User: The target is a cupin type-2 domain-containing protein from bacteria.
Target sequence: MSWSLIWSTPRDVNIEQTLTDAEPVTEETTVFPAPGETRFLTLTIPPDTWAERAGFNPEAAGTEIAEQMPDMADSFSTYGSPLHRSDSIDYAIVLDGEATLVLEDDVRVTLRQHDVVVQAGTVHGWVNAGERPATIAFVLTGAERKNH
Starting binder sequence: SVEIADGITVDTNEDTGNITVIIDPSVFTEEGQEITIEVPAGVTVTVVAEKFDPDANILRVEPKADDESYIPRQIFVFHSDGTPEYIFIIEKI

The two are predicted to dock like this:
Amino acid sequence: MSWSLIWSTPRDVNIEQTLTDAEPVTEETTVFPAPGETRFLTLTIPPDTWAERAGFNPEAAGTEIAEQMPDMADSFSTYGSPLHRSDSIDYAIVLDGEATLVLEDDVRVTLRQHDVVVQAGTVHGWVNAGERPATIAFVLTGAERKNH
Amino acid sequence: SVEIADGITVDTNEDTGNITVIIDPSVFTEEGQEITIEVPAGVTVTVVAEKFDPDANILRVEPKADDESYIPRQIFVFHSDGTPEYIFIIEKI
């Protein structure tokens, strides 16, 4: 599994500030946005069958996720990886391949190239039940959760 | 999971109390249409077609639970062939 954080905006941004004041993405930039922030990223998910052939270990995979996305680690622990939750409105589009959106109670939605998902602070996960890598683009907009 | 009406299924997470409702968009046929769903635990969920324009392939729905302990969350899927899927997680808080 690989990912790229492409862009990040702070809560109070204007057009002129995006190019001159600071690097938009640094080592300190979190994947989960704070309220009013945005994140633009891509995620490439290898097929689950590749993990099965390599002797998949859920504990080792959880450690790798935490190392790659350290600000997400508590959420993965709370809901059981790959399930997680963030205080955000999430836009997702499948750029390539086929991905599976996993919800609570093993509810699954198969997504093909160019399919779009909008989610508002739900517990969910992304897996690949297909035979080749899937790439998904995300825009996350940080939002307040009124009812926890 | 239980299909409680044509195109409406309900599943309850026994560990969390959260309720997943999946509604086939074809159950909506006009703007302002309301669908009332009684889910386990005696909670009533009302889903309203806030916008409906089949010529423009528009259907927007809004869920509401009648119990403050249950908060609807929404997942909208828009397939590239223009078909939508609507999934609601009614979270118990």
Structures and binding effects here are all computed from modelled interfaces, and none has been measured. Start with H79I. The binder's His79 sits in the loop between strands 7 and 8, where it hydrogen-bonds to the target's Asp115 and rests against it. Does H79I weaken or strengthen binding to the target?

Model: It weakens binding, by prediction, so the parent sequence stays as it is. The model finds no position for Ile79 that it trusts. A likely reason is that isoleucine can neither hydrogen-bond through its side chain nor carry a charge, which leaves the acidic Asp115 without a partner.

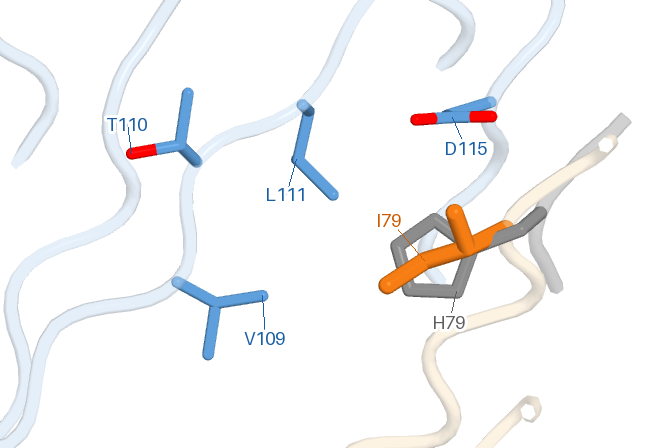
Close-up of H79I, with the old side chain gray, the new one orange, and the target's Val109, Thr110, Leu111 and Asp115 blue. In every panel, a dashed line is a polar contact in that particular model; the text counts only contacts that most of the models share.

User: Next is T12Y. Thr12 is on the binder's strand 2 and only grazes the target's Asp105. What is the expected binding outcome of T12Y?

Model: Probably diminished binding, and the parent sequence is kept. Tyr12 has no reliably modelled position, so there is no new contact to point to. Perhaps a large aromatic ring finds nothing here to repay its bulk, but the model leaves that open.

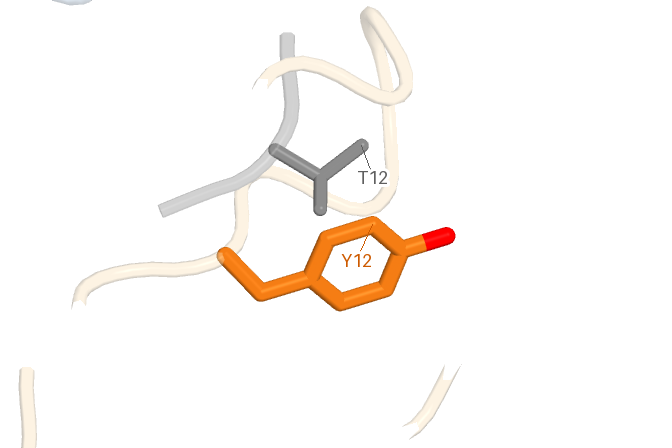
Close-up of T12Y, where no target residue is close enough to be drawn.

User: Now a residue away from the interface. Ile4, on the binder's strand 1, has no steady contact with the target. Should I expect I4V to boost binding?

Model: Yes, a boost is likely, and I4V joins the parent sequence. Val4 doesn't touch the target either, so any effect is indirect. Elsewhere on the binder, Thr16 gains a hydrogen bond to the target's Asp105 and Ser80 gains one to Asp115. Asp11 is no longer pressed against Asp105, a pairing of two negative charges. Less welcome, Arg73 now lies near the target's Arg85. Why trimming one buried-type side chain would do this, the contacts don't say.

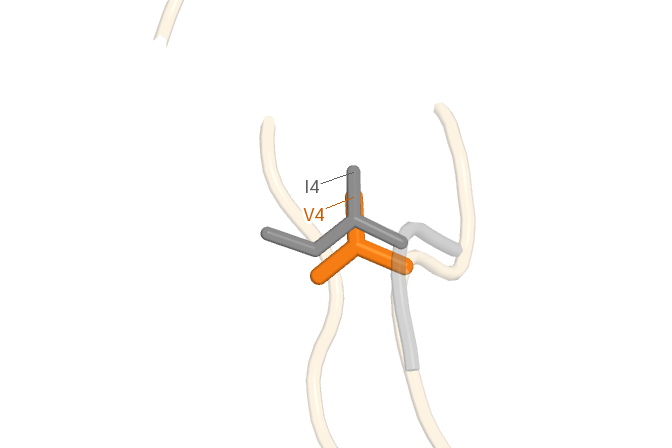
Close-up of I4V, with the old binder laid onto the new pose and no target residue close enough to be drawn.

User: Then three swaps at once: N18Y/F76I/E91K. In the parent sequence, Asn18 on strand 3 hydrogen-bonds to the target's Asp105. Phe76 on strand 7 pairs backbone to backbone with Val118, and Glu91 on strand 8 lies near Glu104, like charge facing like. Estimate whether N18Y/F76I/E91K improves, impairs, or maintains binding.

Model: It likely impairs binding, and by a large margin, so none of the three is kept. The model can't place any of the new side chains with confidence. On charge alone, a lysine near Glu104 might look attractive, so that contact doesn't explain the drop. With three swaps together, no single one can be blamed.

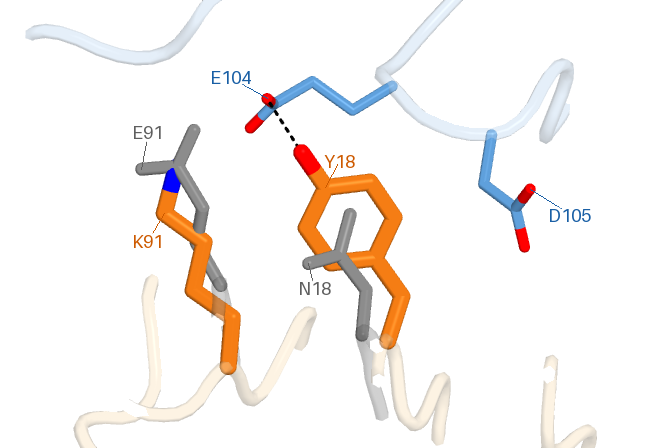
Close-up of N18Y and E91K, with the target's Glu104 and Asp105.

User: Another triple, all on strand 7: R73K/I75M/F76N. Arg73 hydrogen-bonds to the backbone of the target's Asn147 but lies near Arg85 and Arg145. Ile75 nestles against Leu103, Gln119 and Thr122, and Phe76 has its backbone pairing with Val118. Does R73K/I75M/F76N weaken or strengthen binding to the target?

Model: The prediction is that it weakens binding, and the parent sequence stands. Met75 actually reaches more of the target: Leu101, Leu103, Val117, Gln119 and His124. Asn76 keeps the backbone pairing. Lys73 touches Thr122 but loses the hydrogen bond to Asn147 and still faces the two arginines. Elsewhere, the binder's Asp11 returns to Asp105 and Thr16 lets go of it. Those losses may outweigh methionine's gains, though the swaps can't be separated.

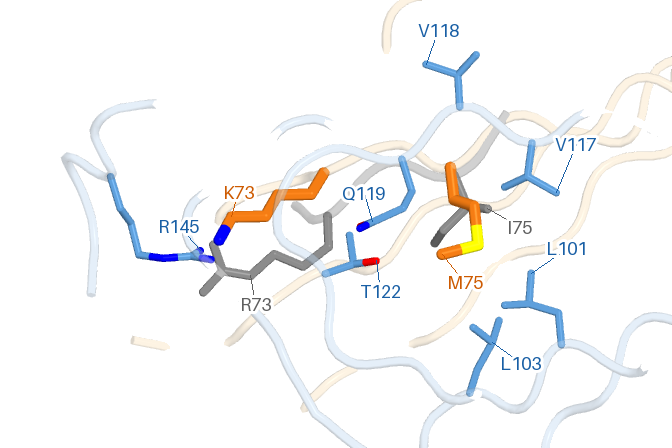
Close-up of I75M and R73K, with the target's Leu101, Leu103, Val117, Val118, Gln119, Thr122 and Arg145.

User: Staying on strand 7, Ile71 lies against the target's Asn147. What is the expected binding outcome of I71Q?

Model: Probably diminished binding, so Ile71 stays. Gln71 still lies against Asn147 but makes no hydrogen bond to it, while the neighboring Arg73 loses its own bond to the Asn147 backbone. The likely cost is that lost bond, with nothing polar gained in return.

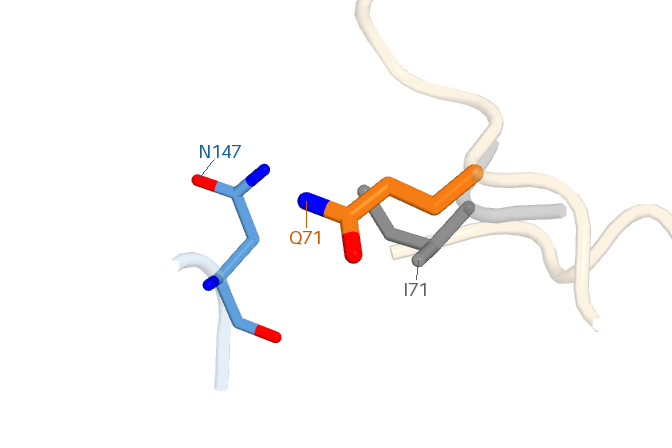
Close-up of I71Q, with the target's Asn147.

User: Back to His79 and its hydrogen bond with the target's Asp115, this time with a polar replacement. Should I expect H79N to boost binding?

Model: No, expect a decline, and a large one; the parent sequence keeps His79. Asn79 gets no confident placement. Asparagine can hydrogen-bond, so polarity alone seems not to be enough. Unlike histidine, neither asparagine nor isoleucine has a ring or can take on a positive charge, and either feature could matter beside an aspartate.

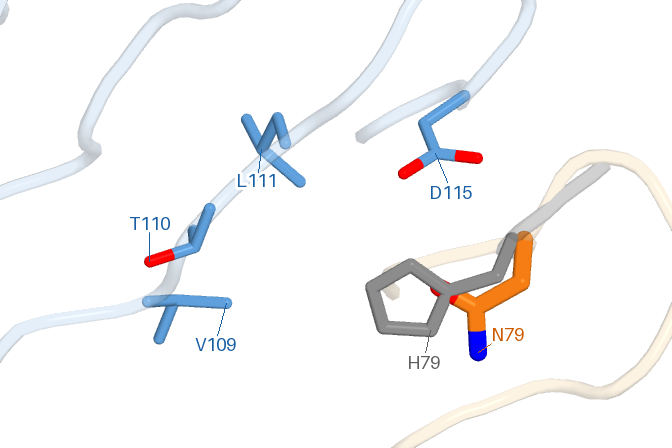
Close-up of H79N, with the target's Val109, Thr110, Leu111 and Asp115.

User: Phe78 ends the binder's strand 7 and pairs backbone to backbone with the target's Val116. Estimate whether F78Q improves, impairs, or maintains binding.

Model: It likely maintains binding, and the swap isn't carried forward. Gln78 keeps the same backbone pairing, which is probably why so little changes: the side chain wasn't making a listed contact. There is some reshuffling elsewhere, as the binder's Asp11 moves back beside Asp105, Thr16 loses its hydrogen bond there, and Arg73 moves away from Arg85.

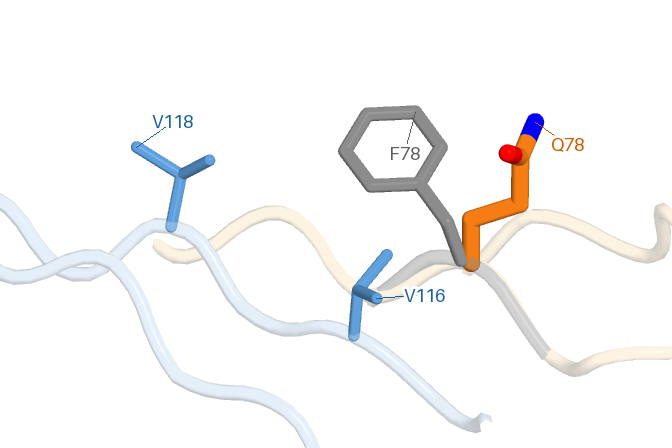
Close-up of F78Q, with the target's Val116 and Val118.

User: Now Glu91 alone. It is on strand 8, near the target's Glu104, so two negative charges face each other. Does E91M weaken or strengthen binding to the target?

Model: It weakens binding sharply in the prediction, so Glu91 remains. Met91 has no steady contact, and the damage appears elsewhere: the binder's Val77 comes away from Val109 and Val117, and His79 no longer rests against Asp115. Relieving the repulsion with Glu104 evidently isn't the whole story. One possibility is that the acid is useful near the target's arginines, since in the starting design Glu91 forms a salt bridge with Arg85.

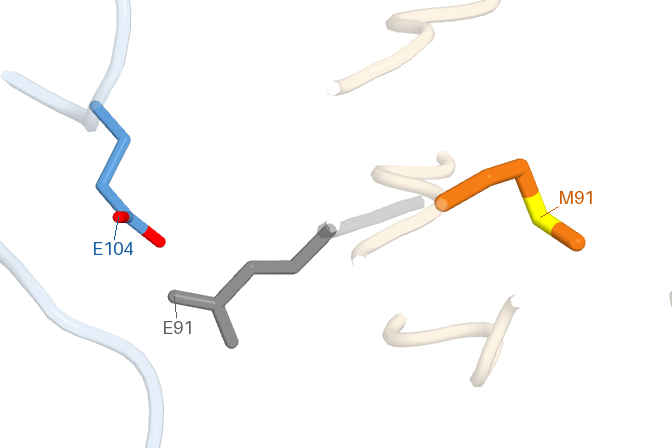
Close-up of E91M, with the target's Glu104.

User: And Asn18 alone, on strand 3, with its hydrogen bond to the target's Asp105? The replacement is the same chemistry, one carbon longer. What is the expected binding outcome of N18Q?

Model: Probably diminished binding, and Asn18 is kept. Gln18 hydrogen-bonds to Glu104 instead of Asp105. Asp11 comes back near Asp105, which puts like charges together again, and that may be part of the cost. Other changes look favorable, such as Ile89 reaching Thr122, so the contacts don't fully explain the result.

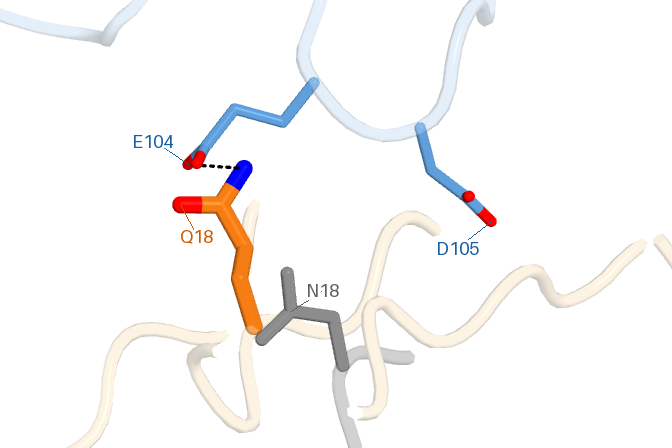
Close-up of N18Q, with the target's Glu104 and Asp105.

User: Next, D11S/P63A/F78A together. In the parent sequence, Asp11 on strand 2 and Pro63 on strand 6 have no steady target contact, while Phe78 has its backbone pairing with Val116. Should I expect D11S/P63A/F78A to boost binding?

Model: Yes, a boost is likely, and all three swaps enter the parent sequence. Ser11 hydrogen-bonds to the target's Asp105, while Asn13 and Thr16 hydrogen-bond to Glu104. Ala78 keeps the backbone pairing, and Ala63 touches nothing. Replacing an acid with a neutral serine near Asp105 is a plausible help, but the three swaps were never tested apart.

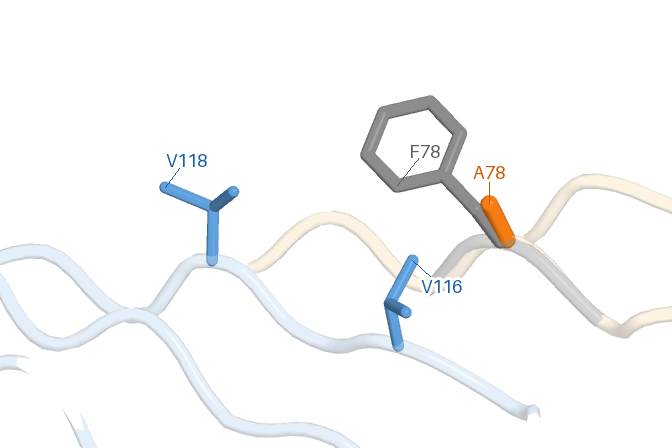
Close-up of F78A, with the target's Val116 and Val118.

User: Then I22F/I71K/F76S. Ile22 on strand 3 just brushes the target's Val107, Ile71 just brushes Asn147, and Phe76 still pairs through its backbone with Val118. Estimate whether I22F/I71K/F76S improves, impairs, or maintains binding.

Model: It likely impairs binding, and severely, so the parent sequence is unchanged. Phe22 does settle against Val107 and Val109, and Ser76 keeps the backbone pairing. Lys71, however, ends up near the target's Lys146 and His148, where a positive charge is probably unwelcome. That is a suspicion only, as the three came together.

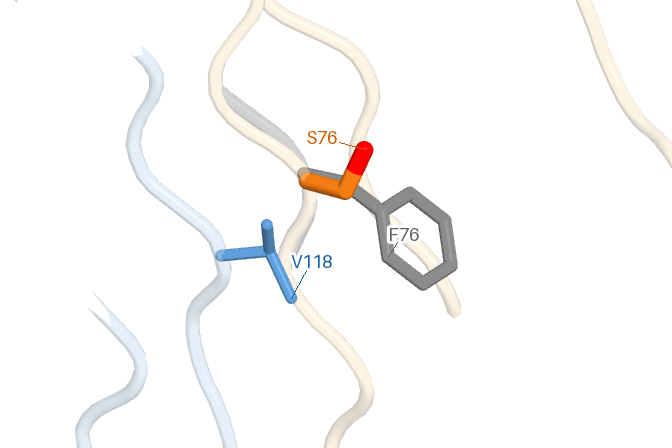
Close-up of F76S, with the target's Val118.

User: Take Phe76 by itself, then, with its backbone paired to the target's Val118. Does F76R weaken or strengthen binding to the target?

Model: It weakens binding, according to the prediction, and Phe76 stays. Arg76 keeps the backbone pairing, so the loss probably lies in the side chain. A charged chain is a poor stand-in for an aromatic one beside a valine.

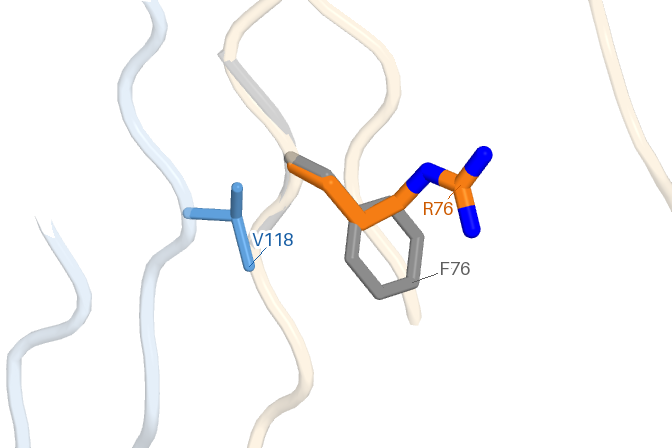
Close-up of F76R, with the target's Val118.

User: One position back, Ile75 fits against the target's Leu103, Gln119 and Thr122. What is the expected binding outcome of I75R?

Model: Probably much diminished binding, so Ile75 is retained. The model has no confident position for Arg75. The likely reason is that a long, charged side chain is a bad match for a spot lined partly by leucine.

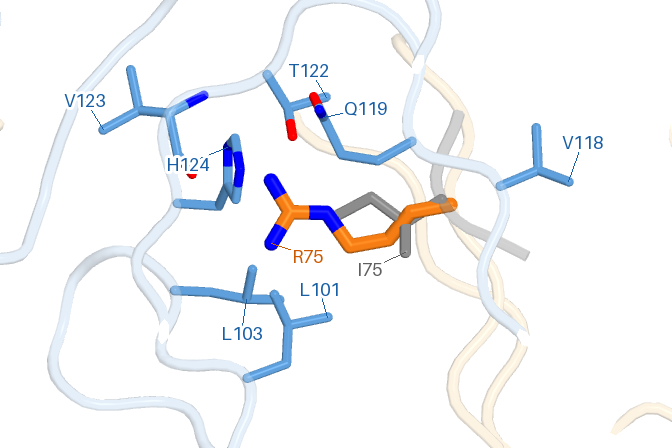
Close-up of I75R, laid onto the earlier design's pose, with the target's Leu101, Leu103, Val118, Gln119, Thr122, Val123 and His124.

User: Position 78 is now alanine, paired through its backbone with the target's Val116. Should I expect A78H to boost binding?

Model: No, expect a decline; Ala78 stays. His78 keeps the backbone pairing but adds no contact of its own. The larger side chain may simply cost something without earning anything.

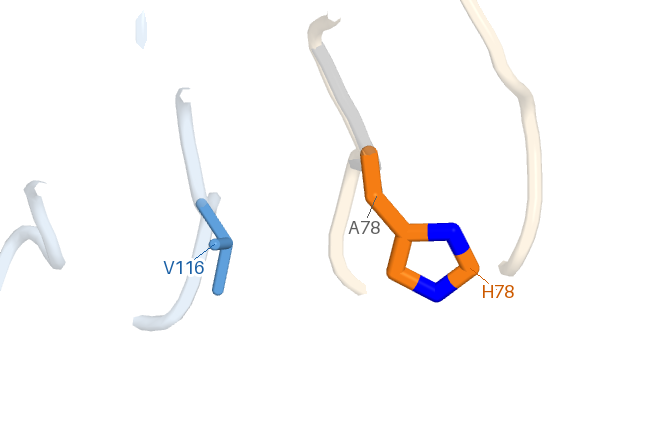
Close-up of A78H, with the target's Val116.

User: Now Val61, on strand 6 of the binder, with no steady target contact. Estimate whether V61T improves, impairs, or maintains binding.

Model: It likely improves binding, and V61T joins the parent sequence. Thr61 doesn't touch the target. Elsewhere, Phe76 now lies against Val118, Ser80 hydrogen-bonds to the backbone of Gln113, and Ile87 meets Val109. In exchange, Gln74 loses its backbone pairing with Ala120, Ile75 leaves Thr122, and Val77 leaves Val117. With gains and losses this mixed, the contacts don't reveal the cause.

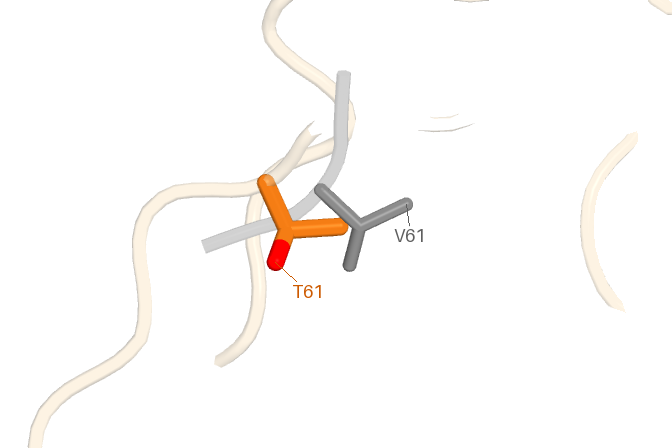
Close-up of V61T, where no target residue is close enough to be drawn.

User: Position 78 once more, with Ala78 still paired to the target's Val116. Does A78I weaken or strengthen binding to the target?

Model: It weakens binding, with a large predicted drop, so Ala78 remains. Ile78 keeps the backbone pairing and even lies against Val116. But Ser80 loses its side-chain hydrogen bonds to Asp115 and the Gln113 backbone, and Ile87 leaves Val109. The added bulk may be disturbing the nearby loop, which would outweigh the extra contact.

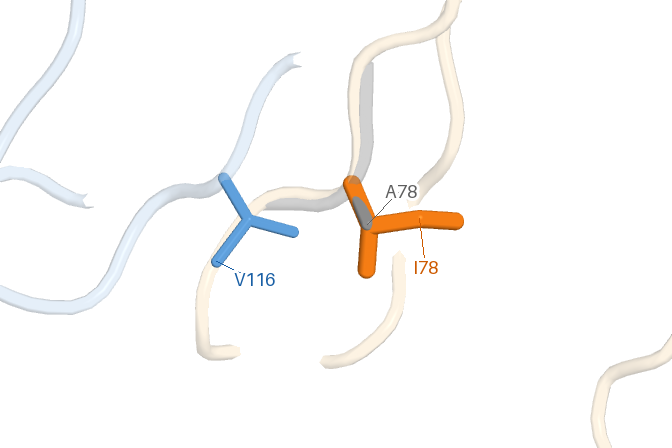
Close-up of A78I, with the target's Val116.

User: Which design comes out best overall, and what does this target want from a binder?

Model: The best is the parent sequence as it now stands, carrying I4V/D11S/V61T/P63A/F78A, and it is predicted to bind far better than the starting design.
Final binder sequence: SVEVADGITVSTNEDTGNITVIIDPSVFTEEGQEITIEVPAGVTVTVVAEKFDPDANILRTEAKADDESYIPRQIFVAHSDGTPEYIFIIEKI

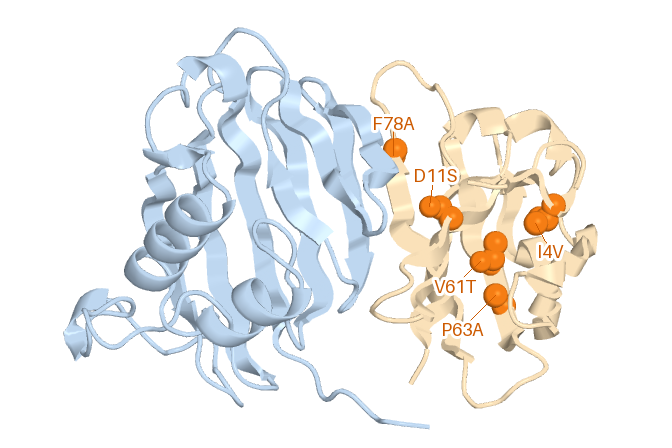
The whole final complex, with the target pale blue, the binder pale orange, and the side chains that differ from the start shown as orange spheres.

The predictions favor a binder that lays strand 7 along the target and pairs backbones at Val116 and Val118. Position 75 wants a greasy side chain against Leu103 and Gln119; arginine fares very badly there. Position 76 favors phenylalanine against Val118. Position 78 does best kept small, since histidine and isoleucine both hurt in place of alanine, although glutamine matched phenylalanine earlier.

In the next loop, His79 looks hard to replace beside Asp115, and Ser80 adds hydrogen bonds to Asp115 and Gln113. Glu91 should stay acidic: in the final model it forms salt bridges with Arg85 and Arg145, and methionine costs a lot. Ile71 is better left greasy than made into glutamine.

Facing the target's acidic Asp105 and Glu104, short, neutral, polar side chains seem to fit: Ser11, Asn13, Thr16 and Asn18. Lengthening Asn18 to glutamine hurts. Avoiding an acid at position 11 is sensible chemistry, but that swap was only tried alongside two others.

Finally, I4V and V61T are both predicted to help without touching the target, so positions behind the interface deserve attention too, even when the contacts can't say why.